Designing a Minibinder for an Actinomycete DUF5915 Domain

The binder covers a surface of helices and loops on a DUF5915 domain-containing protein from Actinomycetes, where charged side chains lie among nonpolar ones. The binder itself is an 86-residue miniprotein with two helices. Every structure and effect described here is a prediction, and no binding measurements are involved.

Target sequence: MPHPFDVVRVVQNARREAGLDVSDRIALTIAVPEGISATIETHNAYIAHETLAKSIAVKDSLGDGYTGTVGDGHEIRVSVTKVD

Starting binder: PSLPEQIKEEQRKLQGLVDERNELKLKLSAIYMALKAAKGDEKAEAELNKARREVEADIEAVSAEIRADLFVVDALKAELKALEAQ

Here is the predicted structure of the unmutated complex.
Amino acid sequence: MPHPFDVVRVVQNARREAGLDVSDRIALTIAVPEGISATIETHNAYIAHETLAKSIAVKDSLGDGYTGTVGDGHEIRVSVTKVD
Amino acid sequence: PSLPEQIKEEQRKLQGLVDERNELKLKLSAIYMALKAAKGDEKAEAELNKARREVEADIEAVSAEIRADLFVVDALKAELKALEAQ
């Protein structure tokens, strides 16, 4: 199972690619294979606090977004949207 | 300095704290790798676990500083927004 550090890293890269400031809050959507969703659920608060996400939505897929790898090369996709 | 300048200065400080936390997380990952390699060596494991706990404490301390600086940034942004509404 991937460590939540990996998920946070992918989200932080997505924030940077979107041009967000370090203090910006986001709405976070994560598309993961079923086996990875348990990591997201278990570490929801940690991921939210570390990425400044006001919400985290988990989906089976995303049509567009930032793609990163976690754990042993498992692909995830994230979408970040700046929120006030 | 102006509010926008104060905000940028605090954001630079915040970025530095985030970078420090990221470096500590890398150090923690290296300790986990060393623990895996030292499996069965009780003395090495004890030393590594002590180092792990110290790094974990440092991460928590930096995380607290990050939360405090975020509060400052939020307050400055609110002040600027209020002035711009006048």

Each candidate makes substitutions in the incumbent, the best design so far, and is compared with it. Substitutions are always in the binder.

1. Q: What does Val18Phe, in helix 1, do to the starting design?

A: It is expected to leave affinity about the same. Val18 only grazes target Val22, whereas the larger phenylalanine rests against it. Binder Gln11 also gains contact with that valine while binder Gln15 loses it, so the changes may offset one another. The starting design remains the incumbent.

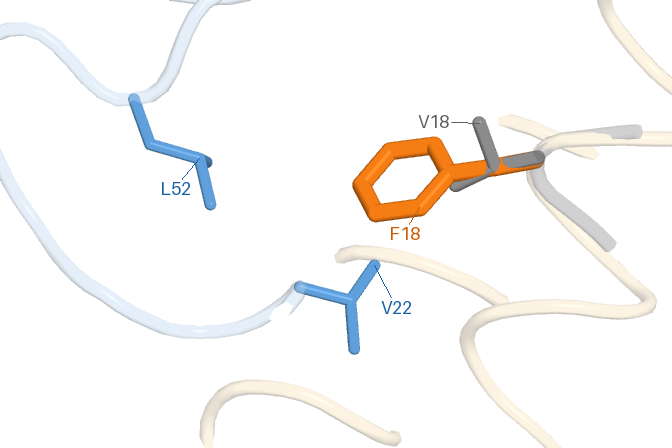
Val18Phe near target Val22 and Leu52, with the old side chain in gray, the new one in orange and target residues in blue. These views use one predicted model apiece and draw its polar contacts as dashes; the text counts only contacts that most of the models share.

2. Q: What happens when Val18Phe is combined with Ser63Lys in helix 2?

A: The pair is expected to enhance affinity. Phe18 again lies against target Val22. Ser63 brushes target Glu50, and its replacement makes no lasting contact. Elsewhere, binder Gln11 gains a hydrogen bond to target Asp21, while binder Leu28 leaves target Phe5. Since Val18Phe alone is neutral, Lys63 seems to contribute, alone or together with the ring, though its contacts do not show how. This candidate becomes the incumbent.

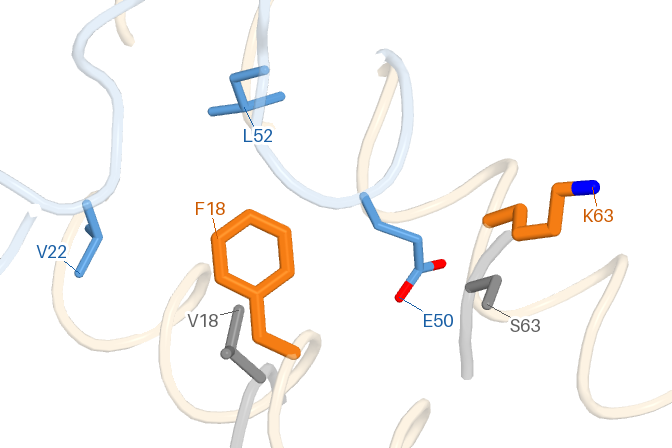
Val18Phe and Ser63Lys with target Val22, Glu50 and Leu52.

3. Q: How do Gln11Ile in helix 1 and Val73Leu in helix 2 fare?

A: Together they are expected to reduce affinity sharply. Gln11 hydrogen-bonds to target Asp21 and Ser23, and Val73 sits at the fringe of that serine. Isoleucine cannot form these side-chain bonds, which may matter, but the candidate cannot be placed reliably on the target and neither substitution is tested alone. Both are dropped.

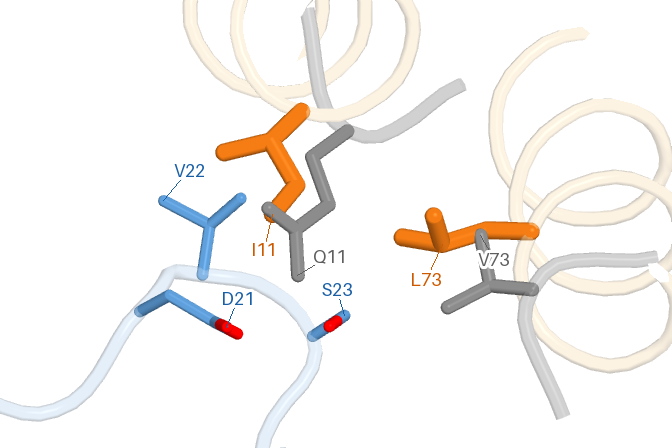
Gln11Ile and Val73Leu with target Asp21, Val22 and Ser23.

4. Q: What follows from Met33Pro in helix 1?

A: Little change in affinity is expected. Neither residue holds a contact with the target. Proline usually disrupts helices, so this neutral prediction says little about how well the binder would fold. Met33 stays.

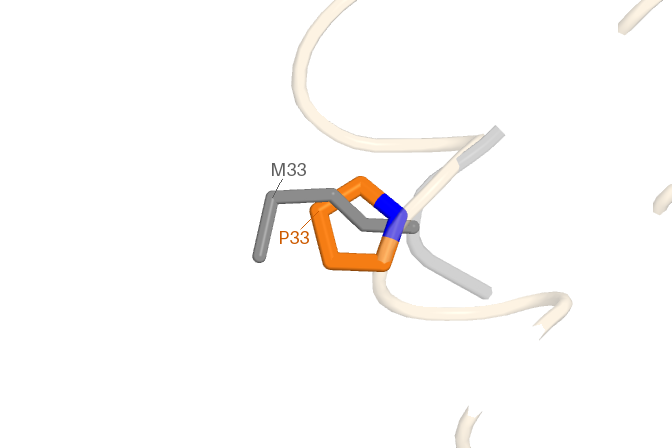
Met33Pro, with no target residue close enough to be drawn.

5. Q: What is the effect of Arg21Lys with Lys25Tyr, both in helix 1?

A: This candidate is expected to reduce affinity. Lys21 preserves the salt bridge to target Glu50 but lacks the arginine's packing against it. Lys25 hydrogen-bonds to target Tyr46 and also pairs with Glu50, whereas Tyr25 merely skims them. Giving up these interactions without a replacement plausibly explains the loss, although the blame cannot be divided. The incumbent stands.

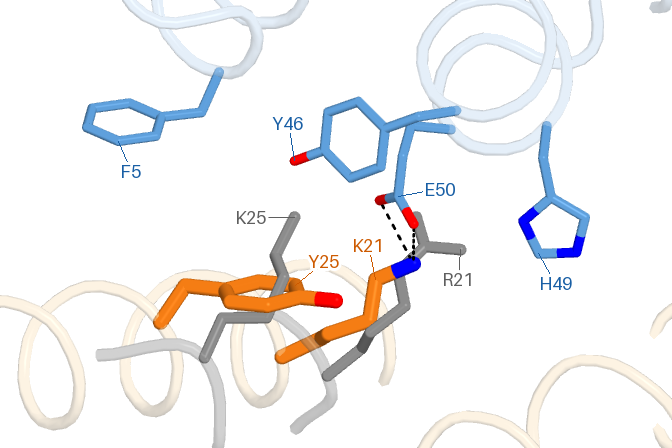
Lys25Tyr and Arg21Lys with target Phe5, Tyr46, His49 and Glu50.

6. Q: How does Lys25Phe perform on its own?

A: It is expected to enhance affinity greatly. The lysine's bonds to target Tyr46 and Glu50 disappear, the binder shifts, and Phe25 settles against target Phe5, Val8 and Arg9. In the new pose, binder Asp19 forms a salt bridge with target Arg16 and binder Arg21 hydrogen-bonds to the backbone of target Glu50, while binder Gln11 loses its hydrogen bonds.

The likely benefit is burial of a nonpolar patch, probably including the hydrocarbon part of the arginine. Tyr25 does not engage this patch in the previous candidate, perhaps because of its hydroxyl or the accompanying Arg21Lys. The Phe25 design is the new incumbent.

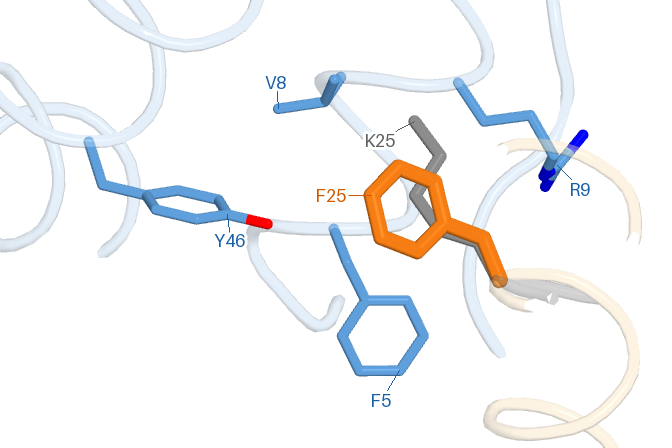
Lys25Phe with target Phe5, Val8, Arg9 and Tyr46, the old binder laid onto the new pose.

7. Q: What comes of pairing Leu14Phe with Phe18Tyr in helix 1?

A: The two are expected to reduce affinity. Both positions keep their contact with target Val22, while Phe14 adds target Ser23 and Tyr18 adds target Gln12. The contacts do not explain the decline, and they show that touching more of the target need not help. Neither substitution is kept.

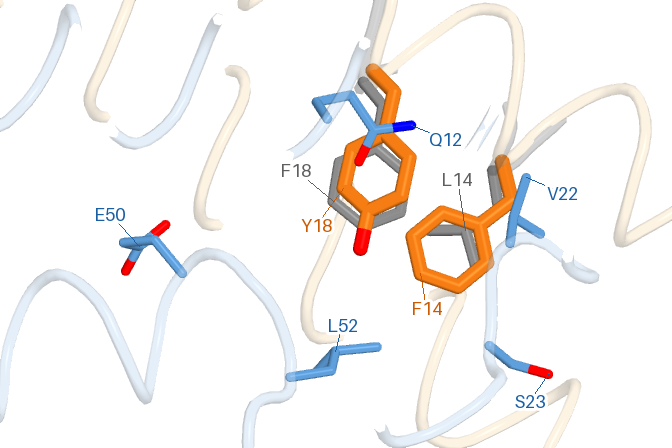
Phe18Tyr and Leu14Phe with target Gln12, Val22 and Ser23.

8. Q: Where does Asp19Leu, in helix 1, leave the design?

A: Expected affinity hardly moves. The salt bridge to target Arg16 gives way to packing against the same residue. Binder Asn22 gains a hydrogen bond to the backbone of target Arg9, and binder Lys63 loses a salt bridge to target Glu50 that it makes in the incumbent. Arginine offers both a charge and a hydrocarbon chain, which may be why either partner serves. Asp19 is retained.

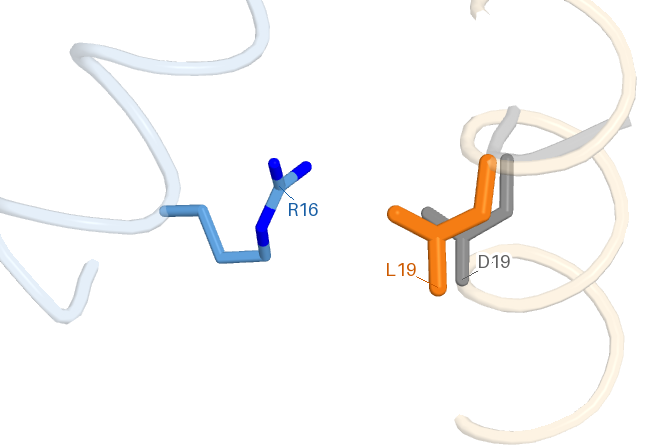
Asp19Leu beside target Arg16.

9. Q: What does Leu70Ile do in helix 2?

A: It is expected to have little effect on affinity. Leu70 nestles against target Ser23, Arg25 and Leu52, while isoleucine keeps only Leu52. The bridge from binder Lys63 to target Glu50 is again lost. A similarly sized aliphatic group against the target's leucine appears to suffice. The incumbent is unchanged.

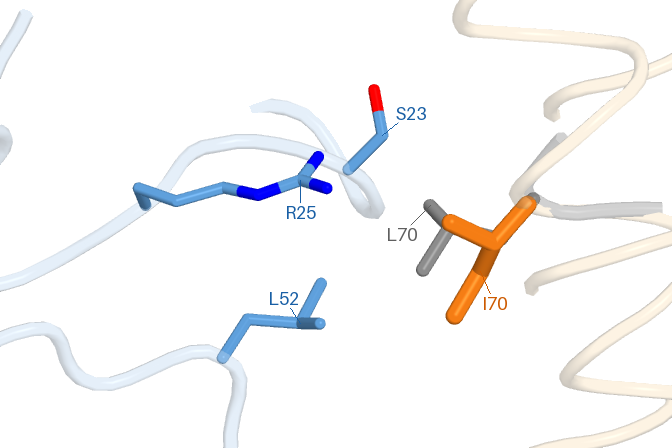
Leu70Ile with target Ser23, Arg25 and Leu52.

10. Q: How does Lys36Tyr, in helix 1, compare?

A: Affinity is expected to hold level. Lys36 forms a salt bridge with target Asp72, and tyrosine finds no regular partner. The bridge seems dispensable, as ion pairs at the watery rim of an interface often are. Lys36 stays.

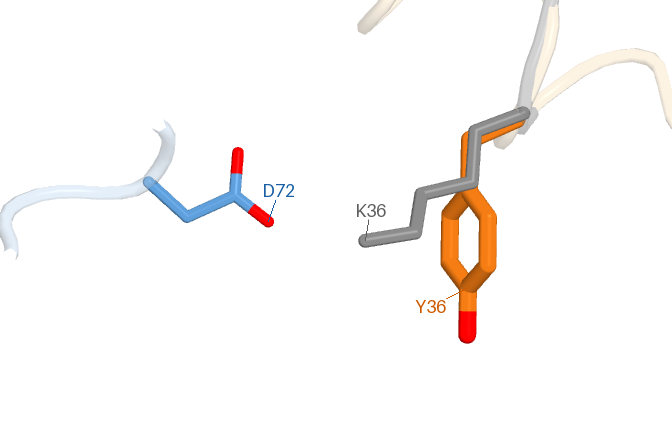
Lys36Tyr near target Asp72.

11. Q: What results from Arg21Leu with Leu28Trp in helix 1?

A: The combination is expected to reduce affinity severely. Leu21 makes neither the arginine's salt bridge to target Glu50 nor its backbone hydrogen bond. Trp28 keeps the contact that Leu28 has with target Phe5 and also reaches target His3. New packing appears elsewhere, but binder Tyr32 leaves Phe5 and binder Asn22 loses its hydrogen bond to target Asn13. The missing arginine, the bulky tryptophan or both could be responsible. The candidate is discarded.

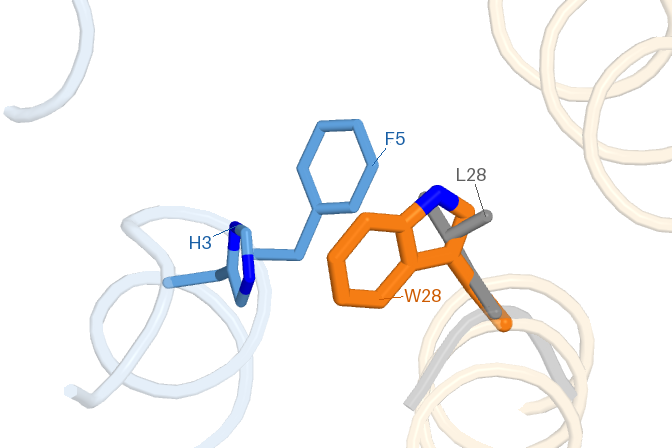
Leu28Trp with target His3 and Phe5.

12. Q: What happens with Phe25Leu?

A: No appreciable change in affinity is expected. Leucine covers target Phe5, Val8 and Arg9 as the ring does, and binder Asn22 gains a hydrogen bond to the backbone of that arginine. The patch therefore appears to need a hydrophobic side chain, which does not have to be aromatic. Phe25 remains.

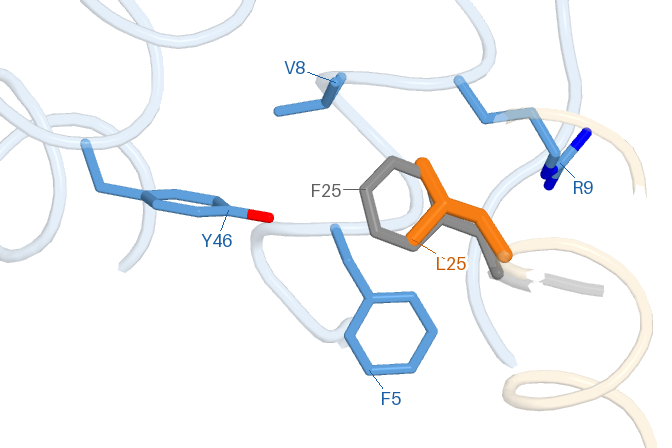
Phe25Leu with target Phe5, Val8, Arg9 and Tyr46.

13. Q: What does Val73Tyr do in helix 2?

A: The expected affinity stays about where it is. Valine hardly reaches target Ser23, whereas tyrosine lies along target Asp21, Val22 and Ser23 and hydrogen-bonds to the aspartate. However, binder Phe18 moves from that valine to target Gln12, and binder Lys77 loses its hydrogen bond to the serine. Gains and losses may cancel. Val73 stays.

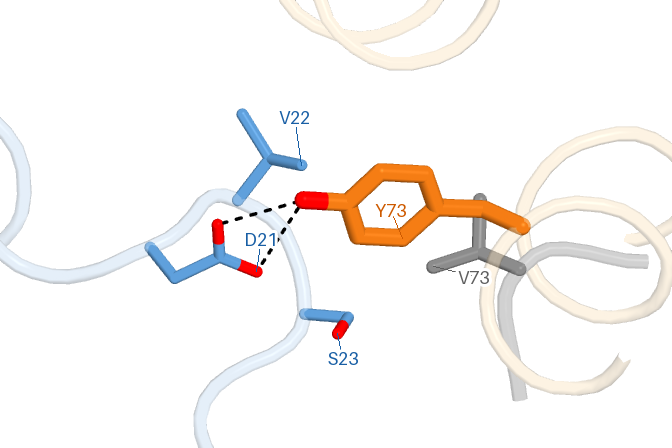
Val73Tyr with target Asp21, Val22 and Ser23.

14. Q: How does the design respond to Leu28Asp?

A: This single substitution is expected to reduce affinity steeply. Aspartate still touches target Phe5, but it puts a charge where leucine offers a nonpolar surface, probably at a high cost in lost hydration. Binder Gln15, Asn22 and Tyr32 also lose contacts with target Arg16, Asn13 and His3, respectively. Leu28 is retained.

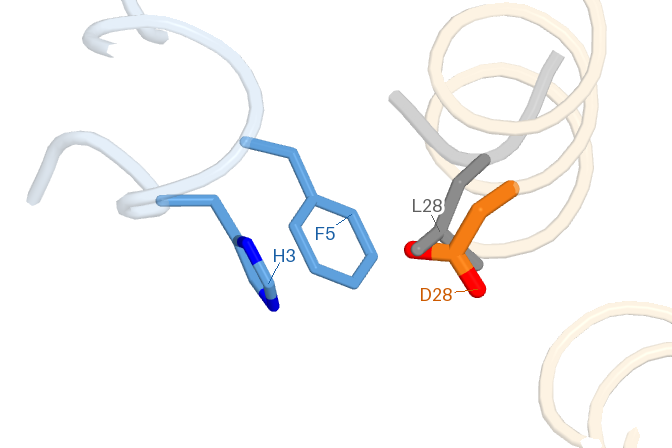
Leu28Asp with target His3 and Phe5.

15. Q: What do Asp19Lys in helix 1 and Leu70Trp in helix 2 do together?

A: They are expected to reduce affinity by a wide margin. Lys19 replaces the salt bridge to target Arg16 with a like charge that scarcely meets it. Trp70 keeps target Leu52 but loses target Ser23 and Arg25, and the bridge from binder Asp74 to that arginine breaks. Leucine at 19 and isoleucine at 70 are each tolerated, so repulsion and excess bulk are plausible causes, though their effects cannot be separated. Neither is carried forward.

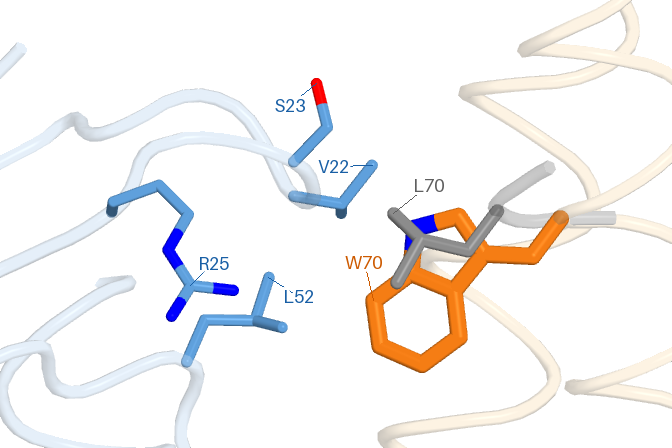
Leu70Trp with target Val22, Ser23, Arg25 and Leu52.

16. Q: How does Leu14Phe fare alongside Leu70Asn?

A: Here the substitutions are expected to reduce affinity heavily. Phe14 again adds target Ser23 to its contact with target Val22. Polar Asn70 gives up the leucine's packing, including that with target Leu52, and only brushes target Arg25. Binder Lys77 also loses its salt bridge to target Asp21. Uncovering the target's leucine may be costly, but Leu14Phe appears in an earlier unfavorable pair and could share the blame. The incumbent holds.

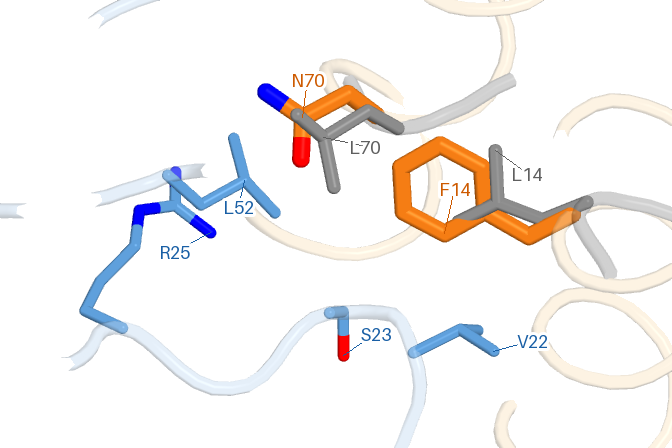
Leu70Asn and Leu14Phe with target Val22, Ser23, Arg25 and Leu52.

17. Q: What is the outcome of Leu70Gln with Asp74Gln in helix 2?

A: This pair is expected to reduce affinity. Gln70 keeps only a faint contact with target Leu52, and neutral Gln74 loses the aspartate's salt bridge to target Arg25. Binder Lys77 also lets go of target Asp21 and Ser23. Helix 2 seems to lose both nonpolar and electrostatic support, with neither substitution isolated. Both are dropped.

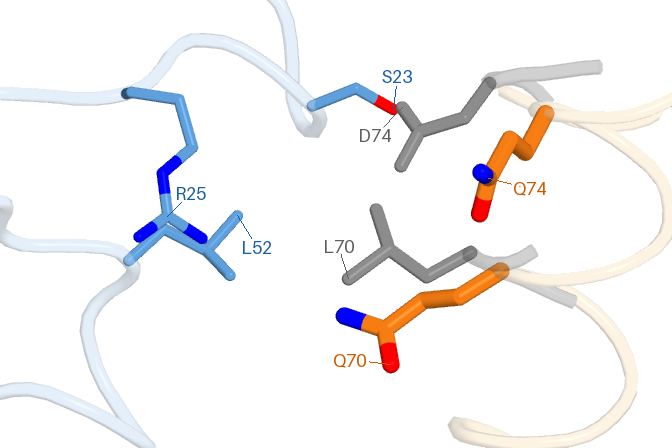
Leu70Gln and Asp74Gln with target Ser23, Arg25 and Leu52.

The best design overall is candidate 6, which carries Val18Phe, Lys25Phe and Ser63Lys. Its interface is modelled with confidence, and its predicted affinity is far higher than that of the starting binder.

Final binder: PSLPEQIKEEQRKLQGLFDERNELFLKLSAIYMALKAAKGDEKAEAELNKARREVEADIEAVKAEIRADLFVVDALKAELKALEAQ

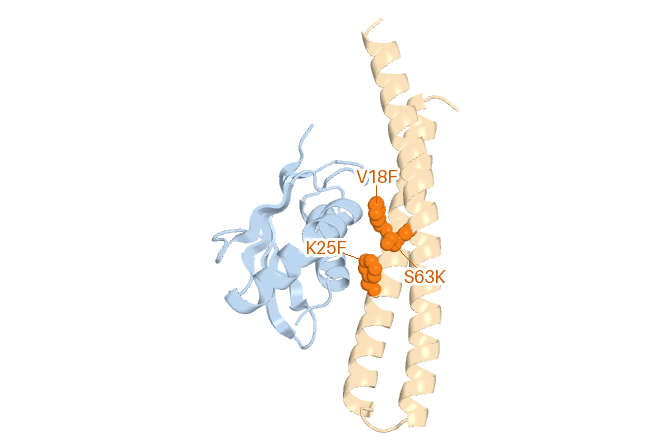
The final complex, with the target in pale blue, the binder in pale orange and the side chains that differ from the start as orange spheres.

The predictions most clearly favor hydrophobic side chains over the target's Phe5 patch: phenylalanine or leucine at binder position 25, and leucine at 28. They also favor leucine or isoleucine at binder position 70, against target Leu52. On the weaker evidence of paired substitutions, they support keeping binder Arg21 opposite target Glu50, binder Asp74 opposite target Arg25, and binder Leu14 and Phe18 on target Val22, with Lys63 carried alongside Phe18. Binder position 19 accepts aspartate or leucine, and the salt bridge from binder Lys36 appears optional.

The clearest thing to avoid is aspartate at binder position 28. The predictions also disfavor, though only in combinations, tryptophan at 28 or 70, polar amides at 70, phenylalanine at 14, and a positive charge facing target Arg16.